# Minibinder variants against the putative cysteine protease YraA

Target, YraA: MQWRTYDDAGPDGPDPQEDLVSNDLTGKRVAFLVAQSGVEQPELTQPWQAIEDAGAEAVLIAPQAGKVQAFESDVNEAGSFEATLALGDADAATFDAVVLPGGTTNADALRVEEDAVAFLTEHIDAGKPVAVICHGPWTLVETGRLEGKTLTSFPSLQTDLRNAGATWVDEEAHTCPSGGWTLVSSRNPGDLDAFCEAAVAAFA

Starting binder: QQQPQPLTEAQSKALDSASRRLFKKYPEAAEEYTRRNNALKAQFKQGLLPNDRKSRLARRRRLLREFIPEYEARQRRRQQ

Backbone model:
Amino acid sequence: MQWRTYDDAGPDGPDPQEDLVSNDLTGKRVAFLVAQSGVEQPELTQPWQAIEDAGAEAVLIAPQAGKVQAFESDVNEAGSFEATLALGDADAATFDAVVLPGGTTNADALRVEEDAVAFLTEHIDAGKPVAVICHGPWTLVETGRLEGKTLTSFPSLQTDLRNAGATWVDEEAHTCPSGGWTLVSSRNPGDLDAFCEAAVAAFA
Amino acid sequence: QQQPQPLTEAQSKALDSASRRLFKKYPEAAEEYTRRNNALKAQFKQGLLPNDRKSRLARRRRLLREFIPEYEARQRRRQQ
Repeated sequence: MQWRTYDDAGPDGPDPQEDLVSNDLTGKRVAFLVAQSGVEQPELTQPWQAIEDAGAEAVLIAPQAGKVQAFESDVNEAGSFEATLALGDADAATFDAVVLPGGTTNADALRVEEDAVAFLTEHIDAGKPVAVICHGPWTLVETGRLEGKTLTSFPSLQTDLRNAGATWVDEEAHTCPSGGWTLVSSRNPGDLDAFCEAAVAAFA
Repeated sequence: QQQPQPLTEAQSKALDSASRRLFKKYPEAAEEYTRRNNALKAQFKQGLLPNDRKSRLARRRRLLREFIPEYEARQRRRQQ
């Protein structure tokens, strides 16, 4: 949730060393799709910061505009965040990438949002990348687009993902380019450093 | 029953930016917007409007585009 203060491309310009250590997402718009409650806070906030640090605009999208309630370890109430766009208002064509954070109740609620599934399906069918972590793949199951993909997740999803036609692997981060769209996946908050690195690389 | 035209990509991005500014400045506006959105959703469910995803999106974006200046004007009057 740390903000970039503004674009620092003033007279001194960016440090050349910054170009060597990060991929550049300047001009990209990245959708974070969440339910109104239940998102795992670090799986929202750390990728958000990484995306903004890379120069992209991150947008929090929920079933309704307004308050999104986050949690830690599924059951511990954490901070809240402001969704500035409702799912039914969100046009997938204007976004370059999607991040699906986890949280068990978050993913369980989001997967039954018709507009979330439609957004993702349209995004994927346009060949655009997705990064998903923890229980987040439940919403991808609903798209019908996991046939032939390889991904990781929270381990309890293995059977669901195999039944959706995917191959499950036990990896800190996995990047799957098959089927004309790139899918980055990770398992849990312990994987977030690798997740963010892979997501930024895939979105560039 | 009108069938509104879809926004262009530039219009859609501008609307998203306006939405962000409104709801950051006036978080309480979200409850009022949700009530209007629920009224529109009822029309889709009753068969009064086309209910394919493209049609729903176009009408939702029109509602949001109308709501933002209406809400801002109301807030300016209250501050006078």

All structures and effects on binding described here are computed predictions, not measurements.

## 1. Isoleucine in place of Arg61

In the starting design, the first running best, Arg61 of helix 3 rests against the target's Asp89 and hydrogen-bonds to its backbone. Isoleucine here makes predicted binding much weaker. The mutant cannot be placed reliably on the target, perhaps because a hydrocarbon side chain cannot supply that hydrogen bond.

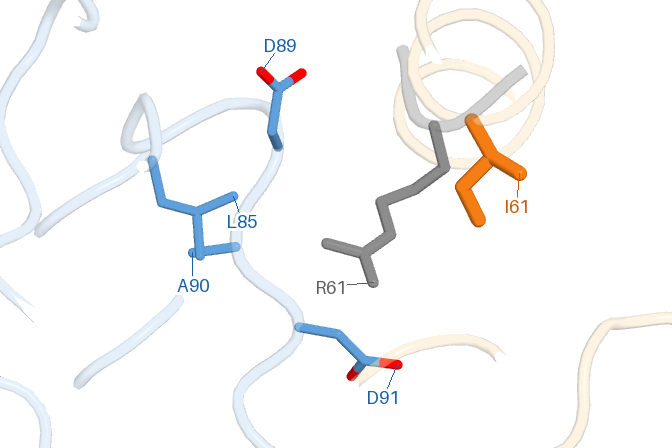
Isoleucine (orange) in place of Arg61 (gray), overlaid on the earlier pose, with target residues Leu85, Asp89, Ala90 and Asp91 in blue. Throughout, dashed lines are the polar contacts of just the one model drawn; the text counts only contacts that most of the models share.

## 2. Glutamate in place of Asp16

Asp16, in the binder's helix 1, forms a salt bridge with target Arg29 and touches Leu85. In the glutamate variant, the modelled bond with the target is weaker than in the running best. Glu16 lies against target Arg29 and Thr94 without the salt bridge. The binder shifts, gaining some contacts but losing the hydrogen bond from its Ser19 to the backbone of target Thr84. The charge is unchanged, so the extra length is the likely problem.

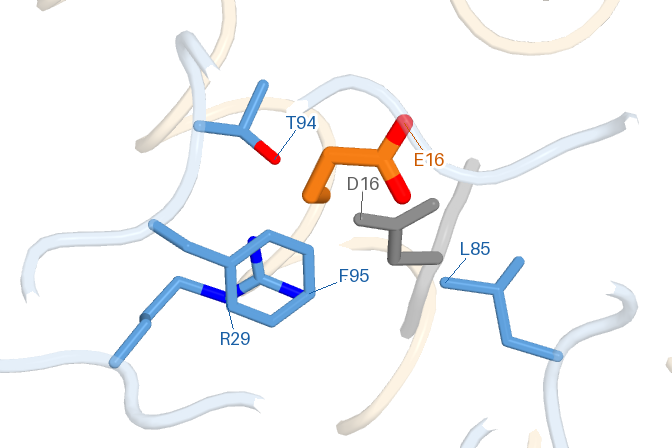
Glutamate in place of Asp16, with target Arg29, Leu85, Thr94 and Phe95.

## 3. Valine in place of Arg20

Binder Arg20, in helix 1, pairs with the target's Glu57 and leans on Thr84. After the change to valine, the binder is expected to bind about as before, and the mutation is not kept. Val20 still touches Thr84, which suggests that the salt bridge is dispensable.

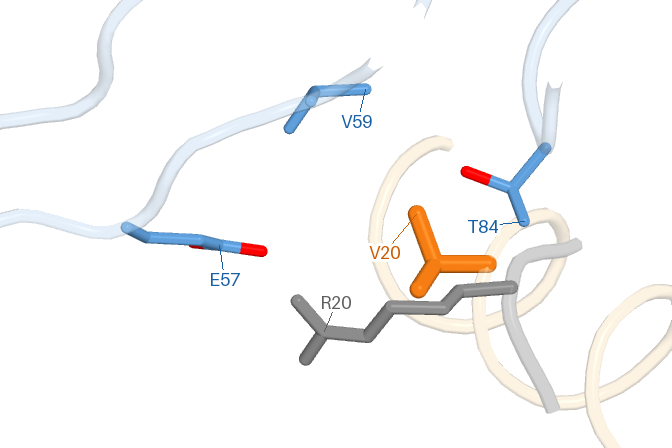
Valine in place of Arg20, with target Glu57, Val59 and Thr84.

## 4. Proline in place of Arg60

Arg60 of the binder's helix 3 lies across target Gly88 and Asp89, forming a salt bridge with the latter. Proline makes computed binding far weaker. No dependable binding mode emerges. Proline lacks a backbone amide hydrogen and probably distorts the helix.

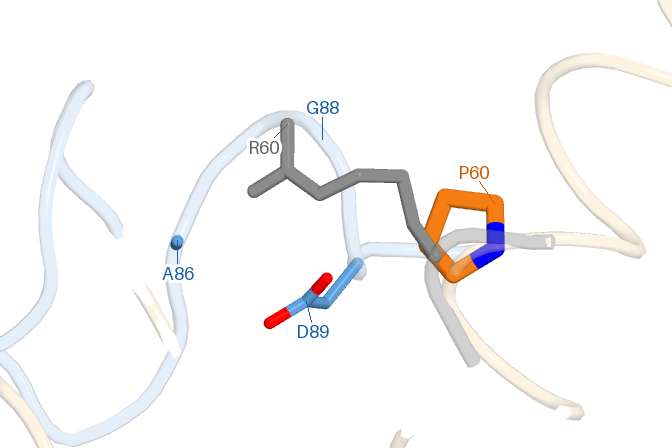
Proline in place of Arg60, with target Ala86, Gly88 and Asp89.

## 5. Glutamine in place of Ser12, valine in place of Arg20

In helix 1, binder Ser12 grazes target Asp91 and Thr94, while binder Arg20 meets Glu57 and Thr84. In this double mutant, the predicted bond with the target is far weaker than in the running best. Its position on the target is uncertain. Valine alone is tolerated, so suspicion falls on the bulkier Gln12 or on the combination.

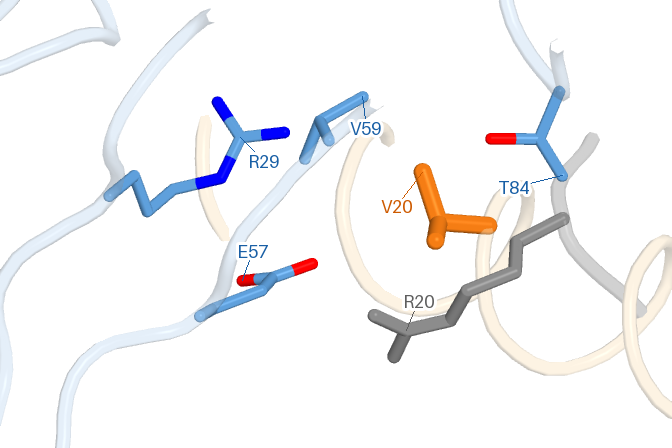
Valine in place of Arg20, with target Arg29, Glu57, Val59 and Thr84.

## 6. Leucine in place of Phe23, phenylalanine in place of Leu64

Binder Phe23 (helix 1) covers target Ala65 and Thr84, and binder Leu64 (helix 3) touches Asp89. After both mutations, the binder is predicted to bind much more loosely. It finds no clear seat. Both sites stay hydrophobic, so shape may matter, but neither mutation can be singled out.

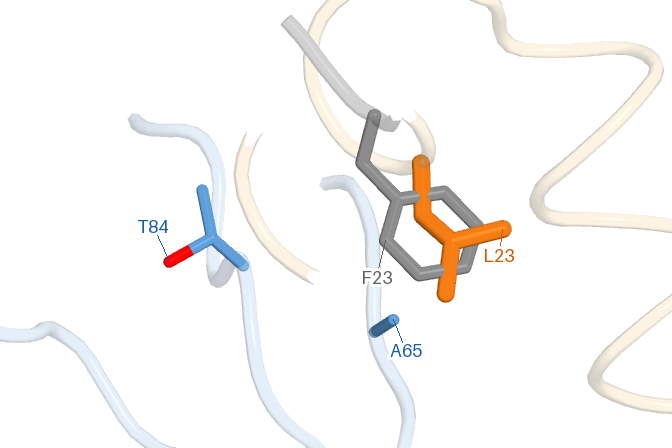
Leucine in place of Phe23, overlaid on the earlier pose, with target Ala65 and Thr84.

## 7. Glutamine in place of Arg56

Binder Arg56, in helix 3, forms salt bridges with target Glu114 and Asp115. Glutamine makes modelled binding much weaker. Gln56 has no lasting contact, and the binder shifts, with its Ala30 leaving target Ala65. The acidic pair appears to need a positive partner.

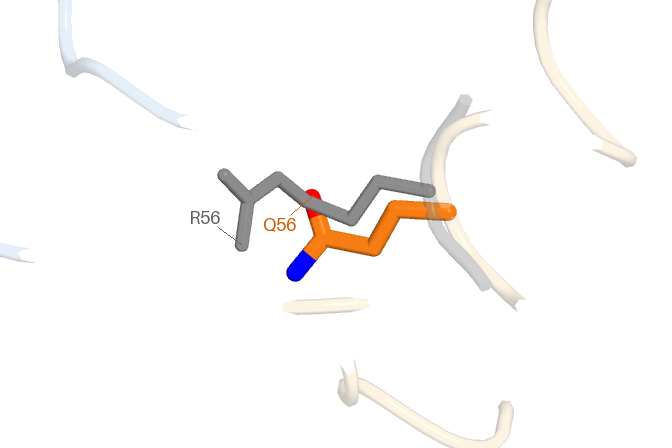
Glutamine in place of Arg56, with the old binder overlaid on the new pose and no target residue near enough to draw.

## 8. Asparagine in place of Thr34, tyrosine in place of Asn37

In the binder's helix 2, Thr34 touches target Gln64, while Asn37 has no consistent partner. In this variant, the computed bond with the target is stronger than in the running best, and both mutations are carried forward.

Asn34 keeps the Gln64 contact and hydrogen-bonds to the backbone of target Ala65. Tyr37 lies over target Ala86, Gly88 and Asp89 and hydrogen-bonds to the backbone of Pro63 and Gly88. Binder Asn38 gains a hydrogen bond to Gln64, while binder Arg60 lets go of Asp89. Helix 2 plausibly grips the target's exposed backbone better, though each mutation's share is unknown.

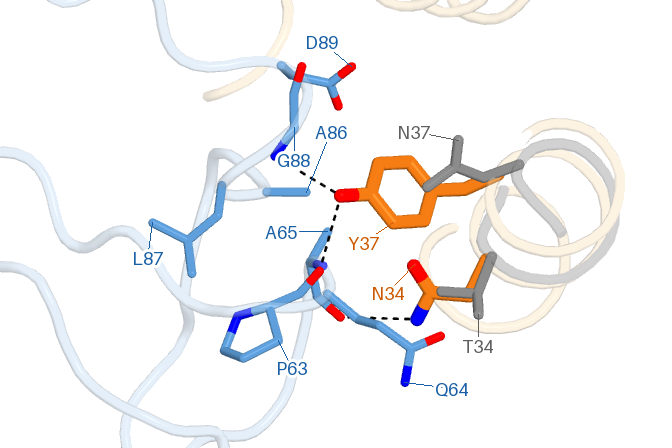
Tyrosine in place of Asn37 and asparagine in place of Thr34, with target Pro63 to Ala65 and Ala86 to Asp89.

## 9. Glutamate in place of Phe23, isoleucine in place of Lys41

Binder Phe23 sits on target Ala65 and Thr84, whereas Lys41, in binder helix 2, has no stable contact. After these mutations, the binder is expected to bind far more loosely. No reliable complex is obtained. Replacing a packed ring with a charge is a plausible cause, although Ile41 may contribute.

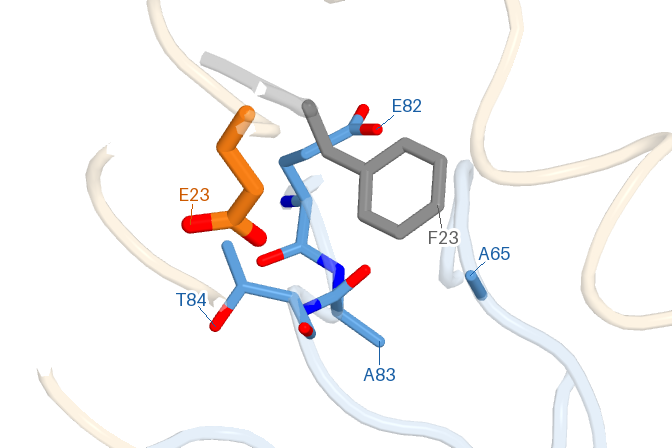
Glutamate in place of Phe23, overlaid on the earlier pose, with target Ala65, Glu82, Ala83 and Thr84.

## 10. Histidine in place of Pro27, tyrosine in place of Arg56

Binder Pro27, in helix 2, only brushes target Glu82, and binder Arg56 pairs with Glu114 and Asp115. Together the mutations make predicted binding much weaker. The binding mode is unresolved. Losing the charge at position 56 would fit mutant 7, but the effect of His27 cannot be separated.

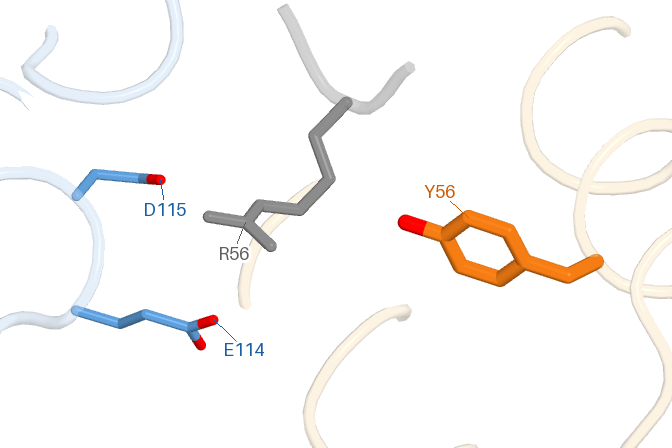
Tyrosine in place of Arg56, overlaid on the earlier pose, with target Glu114 and Asp115.

## 11. Glycine in place of Lys24, leucine in place of Tyr33

Binder Lys24 (helix 1) just reaches target Thr84, and binder Tyr33 (helix 2) hydrogen-bonds to Asp89. In this mutant, the modelled bond with the target is far weaker than in the running best. Neither new residue holds a contact, and binder Tyr37 loses its hydrogen bonds to the target backbone and its hold on Ala86. Leucine's missing hydroxyl, a helix loosened by glycine, or both could be responsible.

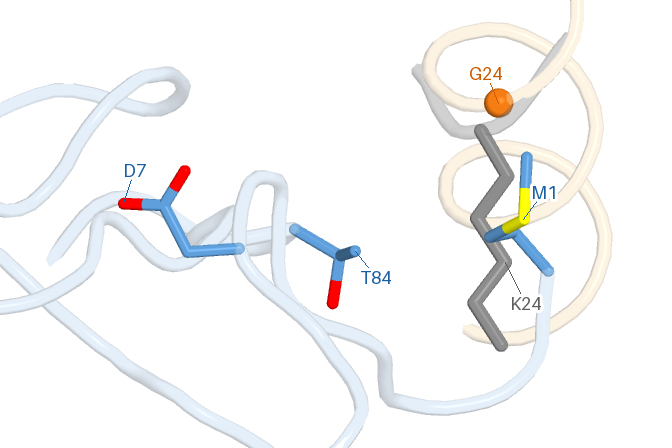
Glycine in place of Lys24, with target Met1, Asp7 and Thr84.

## 12. Methionine in place of Arg53

Binder Arg53, in helix 3, forms salt bridges with target Asp115 and Glu122, hydrogen-bonds to the Ala90 backbone and touches Ala118. After the change to methionine, the binder is predicted to bind much more loosely. Met53 keeps only the Ala118 contact, and a new salt bridge from binder Arg60 to Asp115 does not compensate. Arginine's charged, hydrogen-bonding tip seems to be what counts.

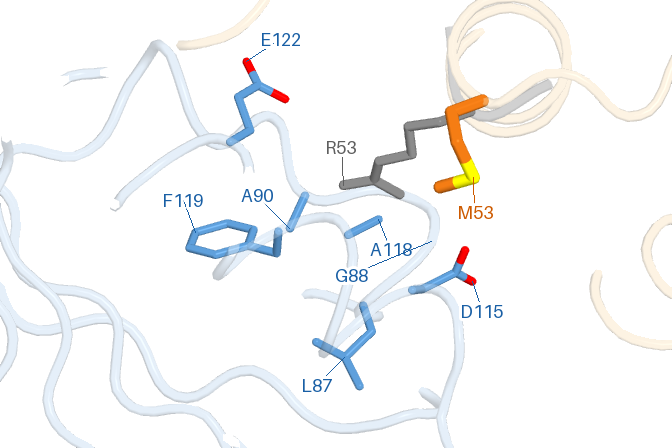
Methionine in place of Arg53, with target residues including Ala90, Asp115, Ala118 and Glu122.

## 13. Isoleucine in place of Arg21

Arg21, in the binder's helix 1, makes no persistent contact with the target. Isoleucine leaves computed binding about the same and is not kept. Ile21 is equally unengaged, so the position probably lies outside the interface.

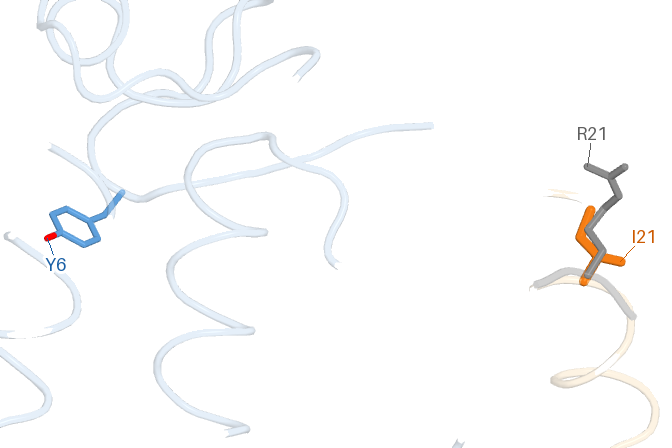
Isoleucine in place of Arg21, with target Tyr6.

## 14. Alanine in place of Asp16, glycine in place of Ala30

Binder Asp16 pairs with target Arg29 and touches Leu85, while binder Ala30, in helix 2, rests on Ala65. In this variant, the expected bond with the target is much weaker than in the running best. It has no well-defined placement. The lost charge, the lost methyl group and a more flexible helix are all possible causes.

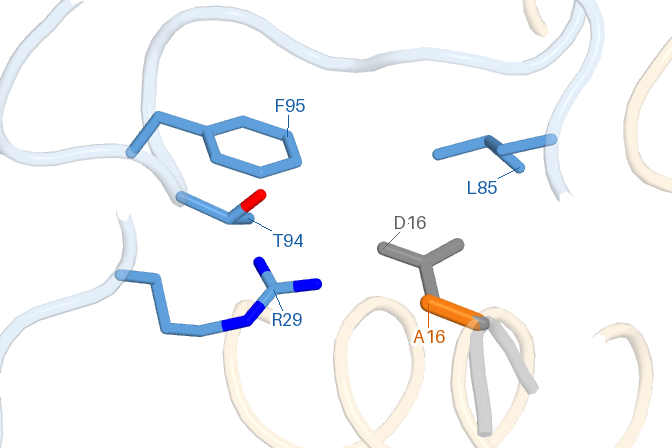
Alanine in place of Asp16, with target Arg29, Leu85, Thr94 and Phe95.

## 15. Histidine in place of Arg61

Binder Arg61 lies against target Asp89 and hydrogen-bonds to its backbone. After the change to histidine, the binder is predicted to bind tighter, and this mutant becomes the running best. His61 makes the same contacts, so they do not explain the gain. Unlike isoleucine, histidine can donate a hydrogen bond, which may be why it is tolerated.

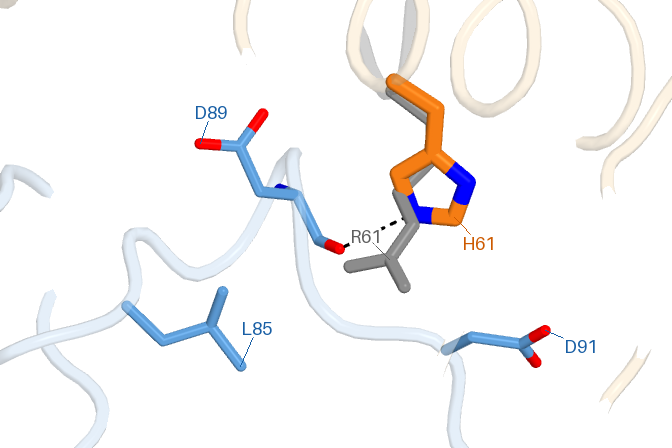
Histidine in place of Arg61, with target Leu85, Asp89 and Asp91.

## 16. Valine in place of Arg20

In the running best, which now carries Asn34, Tyr37 and His61, Arg20 touches target Thr84 and forms a salt bridge with Glu57. Valine makes modelled binding stronger and is carried forward. Val20 nestles against target Val59 and Thr84, while binder Tyr37 and Arg56 gain packing against Gln64 and Glu114, respectively. The nonpolar contact with Val59 may explain the benefit. It is absent in mutant 3, where valine is neutral, so the effect seems to depend on the rest of the binder.

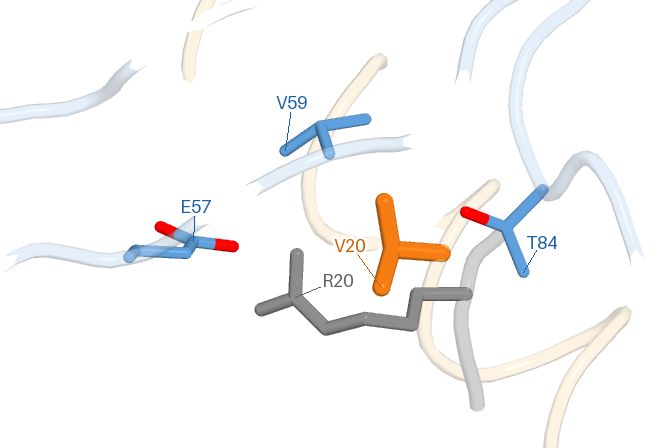
Valine in place of Arg20, with target Glu57, Val59 and Thr84.

## 17. Leucine in place of Glu9, lysine in place of Arg56

Binder Glu9, in helix 1, touches target Ala93, and binder Arg56 lies along Glu114, forming salt bridges with it and Asp115. In this mutant, the predicted bond with the target is about as strong as in the running best, and neither mutation is kept. Leu9 touches target Ala93 and Thr94, Lys56 preserves the salt bridges, and binder Arg53 loses its hydrogen bond to target Ala90. A positive charge may suffice at position 56, though the two mutations could offset each other.

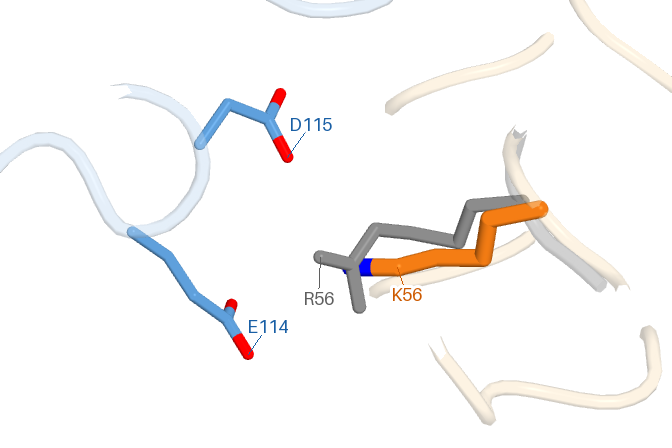
Lysine in place of Arg56, with target Glu114 and Asp115.

## What the predictions favor

The best design is mutant 16, which differs from the start by Val20, Asn34, Tyr37 and His61. It is predicted to bind far more strongly than the start, through a confidently modelled interface.

Its sequence: QQQPQPLTEAQSKALDSASVRLFKKYPEAAEEYNRRYNALKAQFKQGLLPNDRKSRLARRHRLLREFIPEYEARQRRRQQ

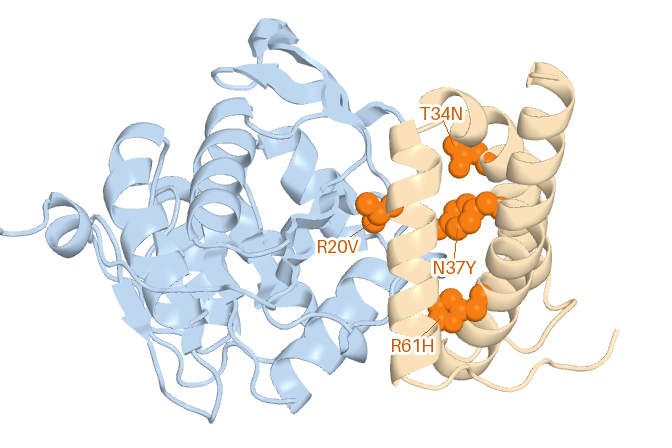
The whole final complex, with the target pale blue, the binder pale orange and the side chains that differ from the start as orange spheres.

On binder helix 3, the predictions favor positive charges facing the target's Glu114, Asp115 and Glu122: arginine at 53, and arginine or possibly lysine at 56. Position 61 suits a hydrogen-bond donor for the backbone of target Asp89, with histidine the best of those tried.

On helix 2, they favor the pairing of Asn34 and Tyr37, which hydrogen-bond to the target backbone at Pro63, Ala65 and Gly88, with the binder's Tyr33 retained beside Asp89. On helix 1, they favor a short acid at 16 for target Arg29 and, once the other kept mutations are present, valine at 20 against Val59 and Thr84. A small residue at 12 and an aromatic ring at 23 also look preferable, though that evidence comes only from double mutants.

The changes to avoid are neutral side chains at binder positions 53 and 56, a longer acid at 16, a purely nonpolar residue at 61, and proline at 60 within helix 3.